# Fitting a minibinder to a VOC family protein

How does a small helical protein settle onto a sheet where oily side chains lie among charged ones? Covering a hydrophobic patch releases water, but burying an unpartnered charge costs energy. That was the problem posed by this VOC family protein from Algiphilus, possibly represented here by a single domain.

The target sequence: MSGIGIDGVRQIAVTVSDLDRAVHFYADVLGMDLRFRNEKLAFFDCGTTRLLLALKGQDDADGIVLYFEVADIFTAVDTLRDSGIAIEKEPACLARMAGRAMWVSFFRDSEGALAALIAEHADDGGTDAPDAA

The 77-residue starting binder: GELTKKELKDIALALKEYAEEEDMDEDLEELVDEFLERIDSGEESNEELEDNLEYIFFAFHRSNISFDYDKVMERLR

Predicted starting complex, target first:
């Protein structure tokens, strides 16, 4: 099996023009479980995948961002970079909880659309990101 | 999930201080306040609370490109 070892889609972010209207649709019409919201963001549970509705900002393009889960984000990003893929945002730690660190990185796909990697790494108190060569 | 409810509370309070210092939207503070209420209610497991806190981290990250988890946690140490 080739590629970067995608295990699934952990999160889907959808840009919306009217957050209240979209929350009504997903929560009341579709019956999804609204977990959190503010004026700009809403999170729903969808099985093991999270749905994020994000209010469109002035510089945002319409679209969907898929957050692909991988086992090793550093190896995955290196593989993408070596293949000539634009890395929009290098891996950054989202959170460190209970001996685990959650990492996120963004890249551009073949169509120039934003996509993301997300990974859970062991966090035993050391520095997680190796120096780049 | 190994975080205690006290640790979850401490993290939430640090996030609130971060939001105030960076002059972020008051809606982020409201999310943190709702989370604190969930901790105090005792109705959710620590694993459920950890998942909810992850949503809050995503909200902070999306709202502020310069958001830095480690900087938030330094306030606890």
């Amino acid at each position: 099996m080739s590629g970067i070892g995608i295990d699934g889609v952990r999160q889907i972010a959808v840009t919306v023009s009217d957050l209240d209207r979209a929350v009504h649709f997903y929560a009341d019409v579709l019956g999804m479980d609204l977990r959190f919201r503010n004026e700009k963001l809403a999170f729903f549970d969808c099985g093991t995948t999270r749905l994020l509705l994000a209010l469109k900002g002035q510089d945002d393009a319409d679209g969907i961002v898929l957050y692909f889960e991988v086992a090793d984000i550093f190896t995955a990003v290196d593989t993408l970079r070596d293949s000539g893929i634009a890395i929009e945002k290098e891996p950054a730690c989202l959170a460190r909880m209970a001996g685990r660190a959650m990492w996120v990185s963004f890249f551009r796909d073949s169509e120039g659309a934003l996509a993301a990697l997300i990974a859970e790494h062991a966090d035993d108190g050391g520095t997680d990101a190796p120096d780049a060569a | 999930g190994e975080l205690t409810k006290k640790e979850l509370k401490d993290i939430a309070l640090a996030l609130k201080e971060y939001a105030e210092e960076e002059d972020m939207d008051e809606d982020l503070e409201e999310l943190v306040d709702e989370f604190l209420e969930r901790i105090d209610s005792g109705e959710e497991s620590n694993e459920e609370l950890e998942d909810n806190l992850e949503y809050i981290f995503f909200a902070f990250h999306r709202s502020n490109i310069s958001f830095d988890y480690d900087k938030v946690m330094e306030r606890l140490r």

Each step made one or more swaps in the incumbent, the best binder so far, and was judged against it. All structures and outcomes were computed, and none was checked by experiment.

## 1. F58V

In the binder's third helix, F58 lay against target Q11, F43, R50, L94, V104 and I118. Valine was predicted to be tolerated, and the incumbent stayed. V58 reached only target F43, which binder A59 now touched too. So many contacts evidently did not make the ring indispensable.

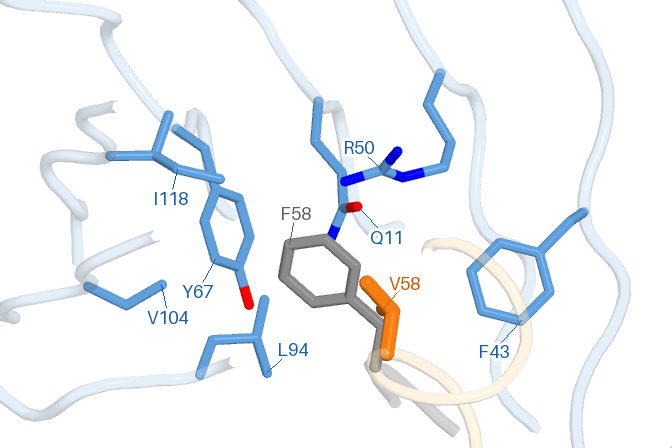
F58V among target Q11, F43, R50, L94 and I118, with the old side chain gray, the new one orange and target residues blue. Here and below, any dashes link polar atoms that lie close in one sampled model; the description keeps to bonds found in a majority of the models.

## 2. E50N

Earlier in that helix, E50 rested on target M97. Asparagine ranked about level and was not kept. It only grazed M97, suggesting that this contact mattered little.

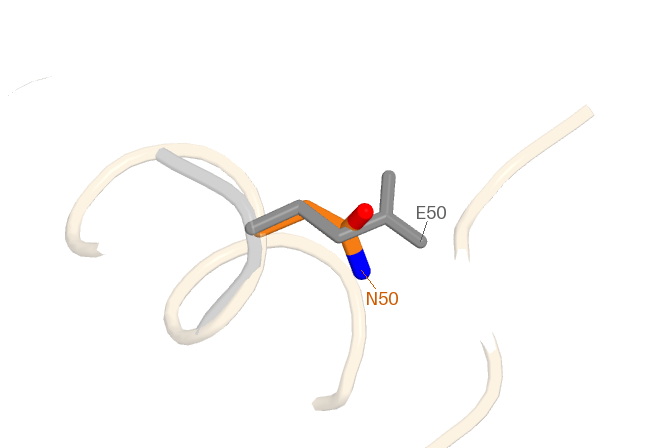
E50N, with the old binder laid onto the new pose and no target residue near enough to draw.

## 3. L28Q

L28, in the second helix, brushed target N38. By the model, the glutamine version was about as likely to bind, so leucine remained. Q28 skimmed target N38 and L41, apparently too lightly for its polarity to count.

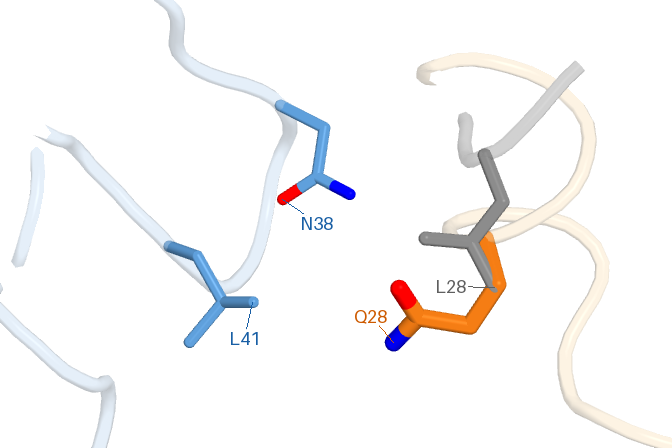
L28Q beside target N38 and L41.

## 4. E2A+L53E+Y69N

Binder E2, in the opening loop, touched target A98, and L53, in the third helix, grazed target M97. Y69, in the fourth, lay along target L94, A95 and R96, hydrogen-bonding to the R96 backbone. The trio ranked lower and was dropped. The model could not place this binder reliably, leaving no contacts from which to assign blame.

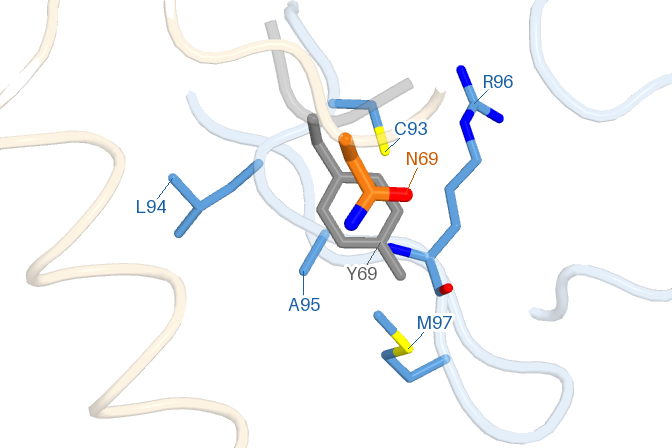
Y69N beside target C93 through M97.

## 5. L31M+E34I+Y55D

In the second helix, L31 touched target F36, while E34 had no steady partner. In the third, Y55 leaned on target R35, F36, F43 and R50 and hydrogen-bonded to target D45. Together the swaps were predicted to be advantageous, and all entered the incumbent.

M31 spread across target F36, N38 and F43, and I34 joined it on F36. D55 formed salt bridges with target R35 and R50 while still touching both phenylalanines. Plausibly, oily side chains suited the exposed rings and an acid suited the arginines, but no single swap could claim the gain.

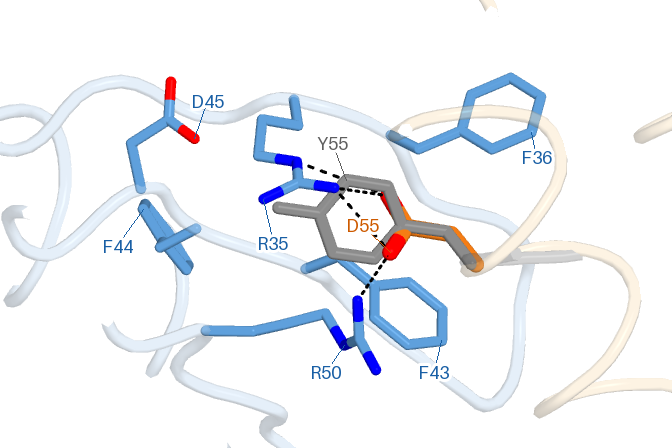
Y55D among target R35, F36, F43, D45 and R50.

## 6. H61V

H61, in the third helix, sat on target L94; its hydrogen bond to target K89 had vanished in the previous step. With valine the binder was far more likely to bind, by the model, and became the incumbent. V61 touched both L94 and F106 of the target, while binder D27 gained hydrogen bonds at target N38 and K40. A compact nonpolar group probably fitted this greasy patch better than a polar ring.

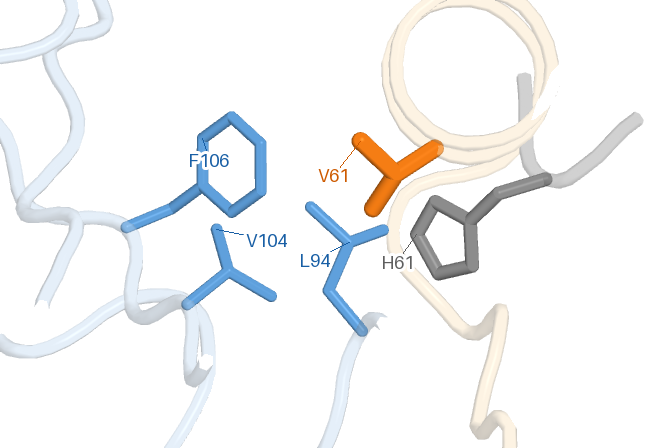
H61V beside target L94, V104 and F106.

## 7. V61D

Aspartate next replaced the valine lying against target L94 and F106. This ranked far lower, and valine was retained. D61 made a salt bridge with target K89 and still touched L94, but both it and binder I65 lost F106. The ion pair likely could not repay the cost of stripping water from a carboxylate on a hydrophobic surface.

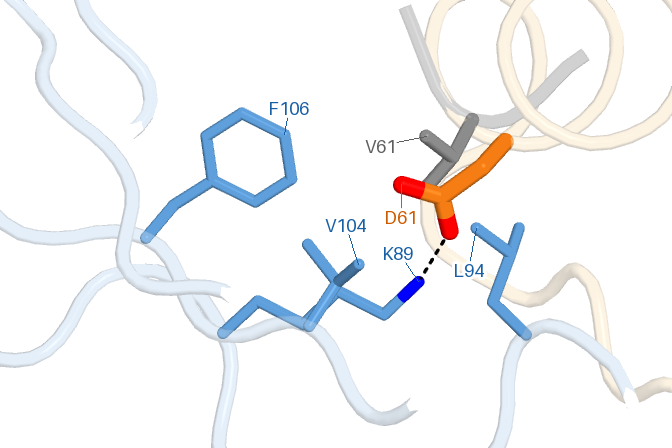
V61D among target K89, L94, V104 and F106.

## 8. Y69N

Binder Y69 now covered target C93 through R96, with a backbone-to-backbone hydrogen bond to C93. Asparagine, tried alone this time, was predicted to be severely damaging and was discarded. The backbone bond survived, but the packing shrank to L94. The tyrosine's broad cover of this strand therefore seemed to matter.

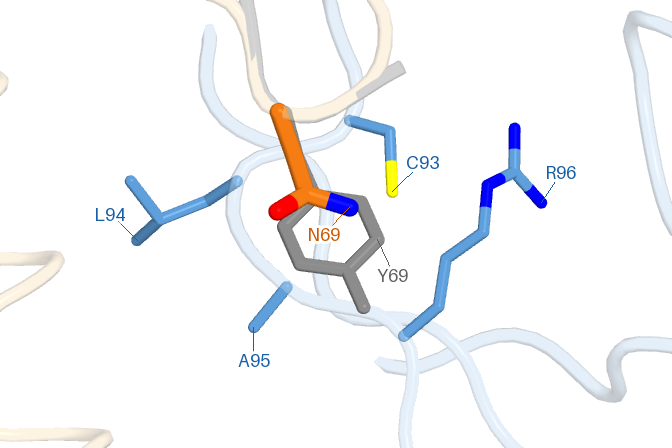
Y69N against target C93, L94, A95 and R96.

## 9. D27K+E54N+Y69L

D27, in the second helix, hydrogen-bonded to target N38 and K40, close to the like-charged E39. E54, in the third, paired with target R10 and R50, and Y69 covered target C93 through R96. The combination ranked far lower, leaving the incumbent in place.

K27 gained a salt bridge with target E39, but N54 lost both arginine bridges and L69 no longer reached R96. Either loss might have outweighed the new pair; the step could not separate them.

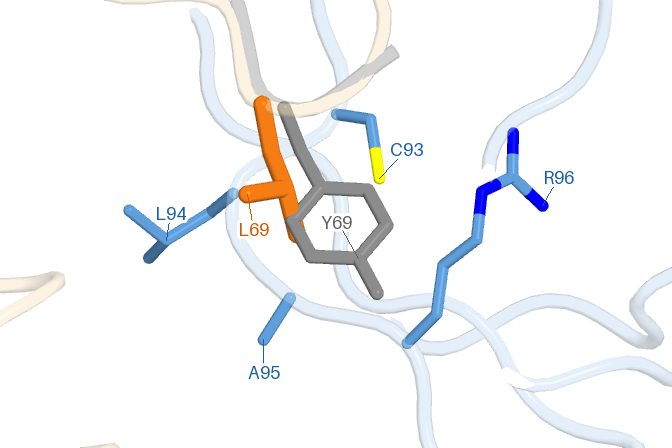
Y69L alongside target C93 through R96.

## 10. D51E+F58Y+V61F

These swaps all fell in the third helix. The backbone of D51 hydrogen-bonded to target R35; F58 touched target R10, Q11, R50, Y67, L94, M102 and I118; V61 met target L94 and F106. By the model, the result was far less likely to bind, and it was set aside.

E51 added a salt bridge to R35, while Y58 lost R10, Y67 and M102. F61 extended to target K89, A92 and V104, but binder I65 lost F106. Crowding by the larger side chains was one possible cause, though none was tested alone.

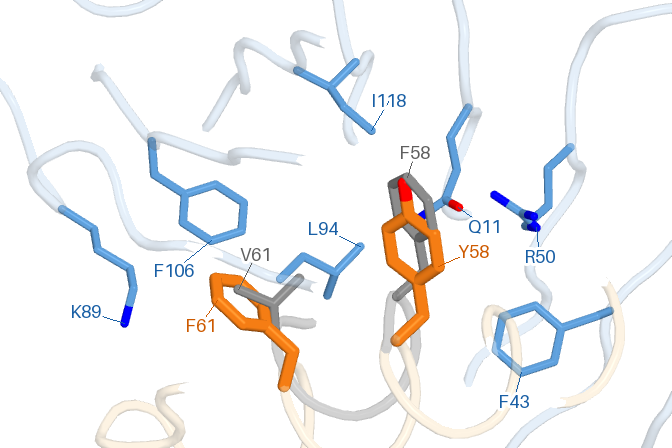
F58Y+V61F among target Q11, F43, R50, K89, L94, F106 and I118.

## 11. R62N

R62, late in the third helix, rested on target L52. Asparagine ranked higher and was carried forward. N62 kept L52 and also packed against target Y67, forming a hydrogen bond with it. A short neutral amide may have fitted better than a long cation, especially on a face already rich in arginine.

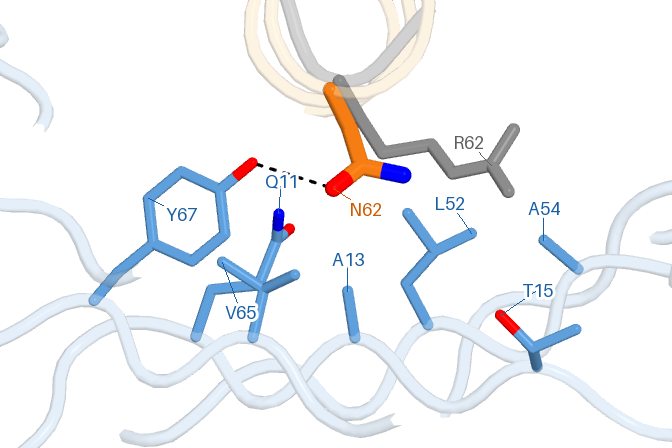
R62N near target Q11, L52, V65 and Y67.

## 12. I65P

In the loop after that helix, I65 touched target F106 and hydrogen-bonded through its backbone to target K89. Proline was predicted to be highly damaging and was rejected. Both contacts persisted, although binder N62 stopped packing on target Y67. Proline's restricted backbone may have strained the loop, something the contacts alone could not establish.

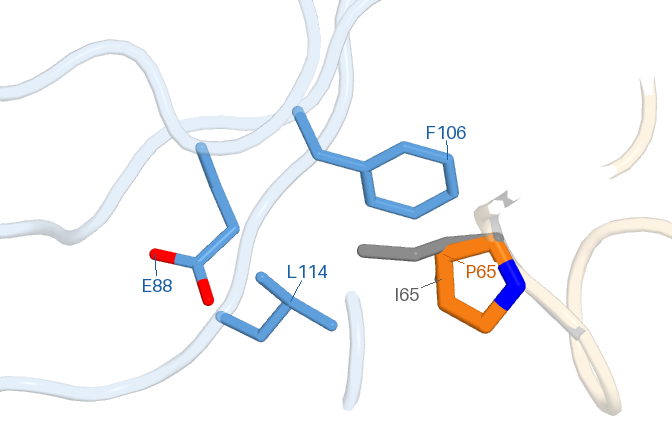
I65P near target E88, F106 and L114.

## 13. G1N

The binder's N-terminal G1 lightly touched target A98 and G99. With asparagine the ranking hardly moved, and glycine stayed. N1 only brushed A98, as might be expected of a loose chain end.

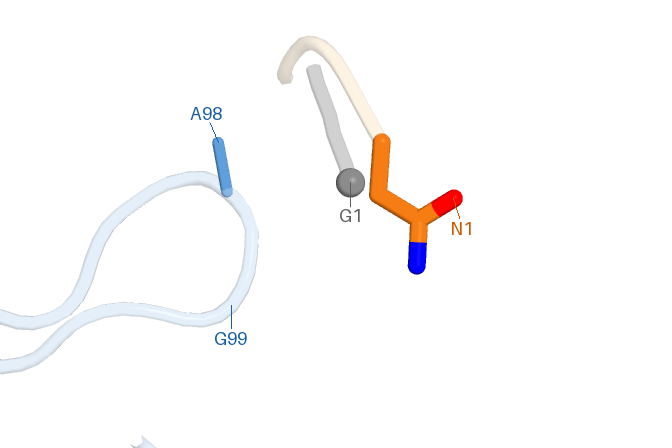
G1N next to target A98 and G99.

## 14. D27S+F35H+F58M

Binder D27 engaged target N38 through K40, F35 in the second helix had no lasting target contact, and F58 filled its broad site around target Q11 and I118. The set was predicted to be tolerated but did not displace the incumbent.

S27 kept its backbone bond to N38 and its contact with K40, while H35 stayed uninvolved. M58 still touched target Q11, R50, Y67 and I118. As with valine earlier, a nonaromatic hydrophobic residue seemed adequate there.

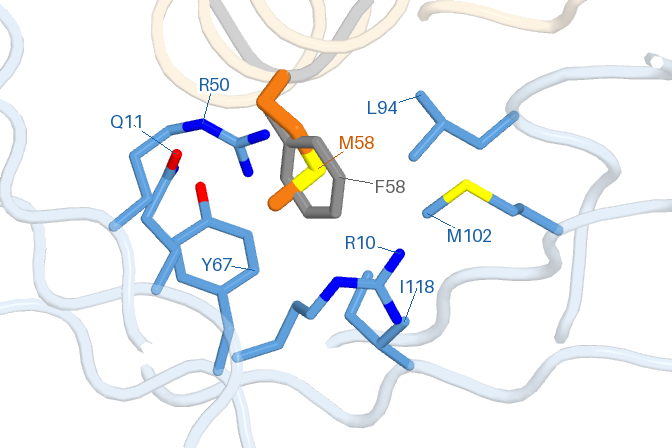
F58M among target R10, Q11, R50, Y67, L94, M102 and I118.

## 15. L53F

L53, in the third helix, made only glancing contact with target M97. Phenylalanine ranked far lower and was not adopted. F53 did settle on M97, but packing disappeared between binder L28 and target L41, and between binder N62 and target Y67. The bulkier ring may have shifted the helices, trading distant contacts for a local one.

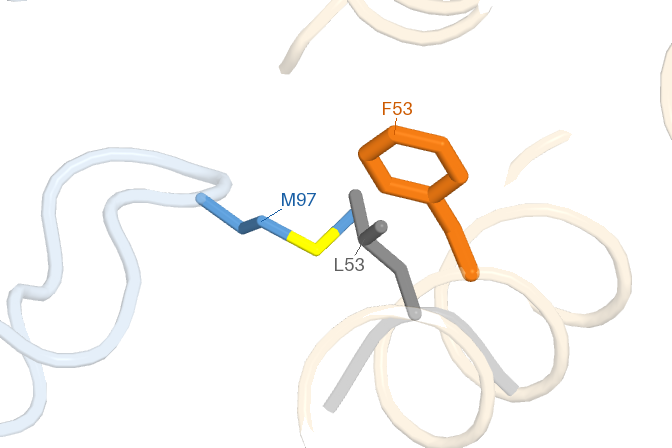
L53F beside target M97.

## 16. F67W

Binder F67, in the loop before the fourth helix, lay on target L94 and made a backbone hydrogen bond to target K89. Tryptophan left the design about as likely to bind, by the model, so the incumbent stood. W67 kept both contacts and added a hydrogen bond to the L94 backbone. There seemed to be room for it, but no clear benefit.

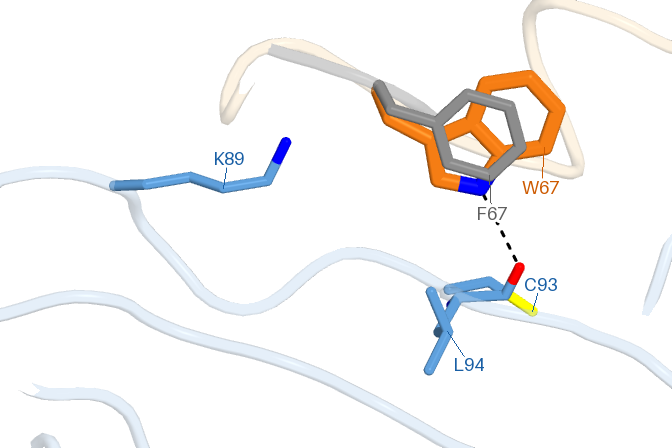
F67W by target K89, C93 and L94.

## 17. Y69E

Glutamate took the place of the tyrosine spanning target C93 through R96. The swap was predicted to be damaging, and tyrosine stayed. E69 touched the same stretch, kept the backbone bond and formed a salt bridge with R96, but binder D70 lost its own bridge to that arginine. One ion pair had apparently just replaced another, at the price of the aromatic surface.

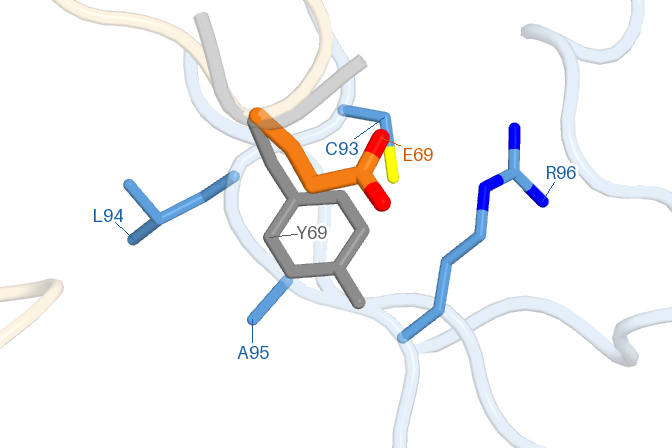
Y69E along target C93, L94, A95 and R96.

## 18. D51L

Binder D51 hydrogen-bonded to target R35 through its backbone. Leucine was predicted to be tolerated, with no gain to carry forward. L51 merely skimmed R35, so neither that bond nor the charge appeared essential.

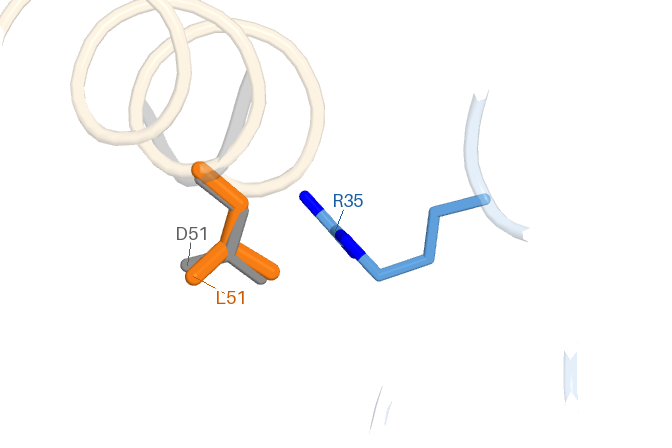
D51L near target R35.

## 19. S66Q

S66, in the binder loop after the third helix, just reached target K89. Glutamine ranked about the same and was not kept. Its contact with K89 was equally faint, suggesting that this side chain contributed little.

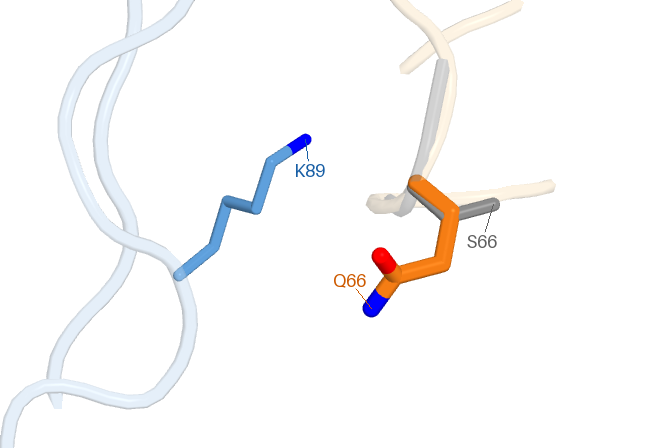
S66Q next to target K89.

## What this target wanted

The best design carried L31M+E34I+Y55D+H61V+R62N and ranked far higher than the start, with a confidently modelled interface.

Its sequence: GELTKKELKDIALALKEYAEEEDMDEDLEEMVDIFLERIDSGEESNEELEDNLEDIFFAFVNSNISFDYDKVMERLR

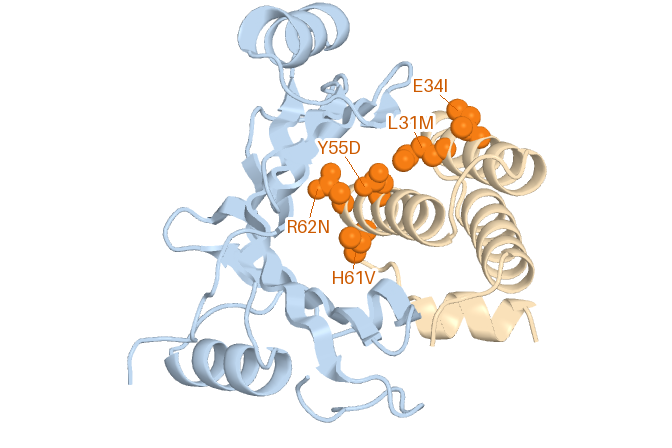
The final complex, with the target pale blue, the binder pale orange and side chains changed from the start as orange spheres.

The predictions favored a compact hydrophobe at binder position 61, against target L94 and F106, and a short amide at 62, bonding to target Y67. At 69 they favored tyrosine along target C93 through R96; no replacement tried matched it. As a group, they favored hydrophobes at 31 and 34 over target F36, with aspartate at 55 facing target R35 and R50. Binder E54 and D70 supplied further salt bridges, though neither was tested alone.

Position 58 accepted smaller hydrophobes, and binder positions 1, 28, 50, 51, 66 and 67 tolerated the swaps tried. The predictions disfavored an acid at 61, proline at 65 and phenylalanine at 53. Here, an added salt bridge was no guarantee of better predicted binding, particularly when it displaced nonpolar packing.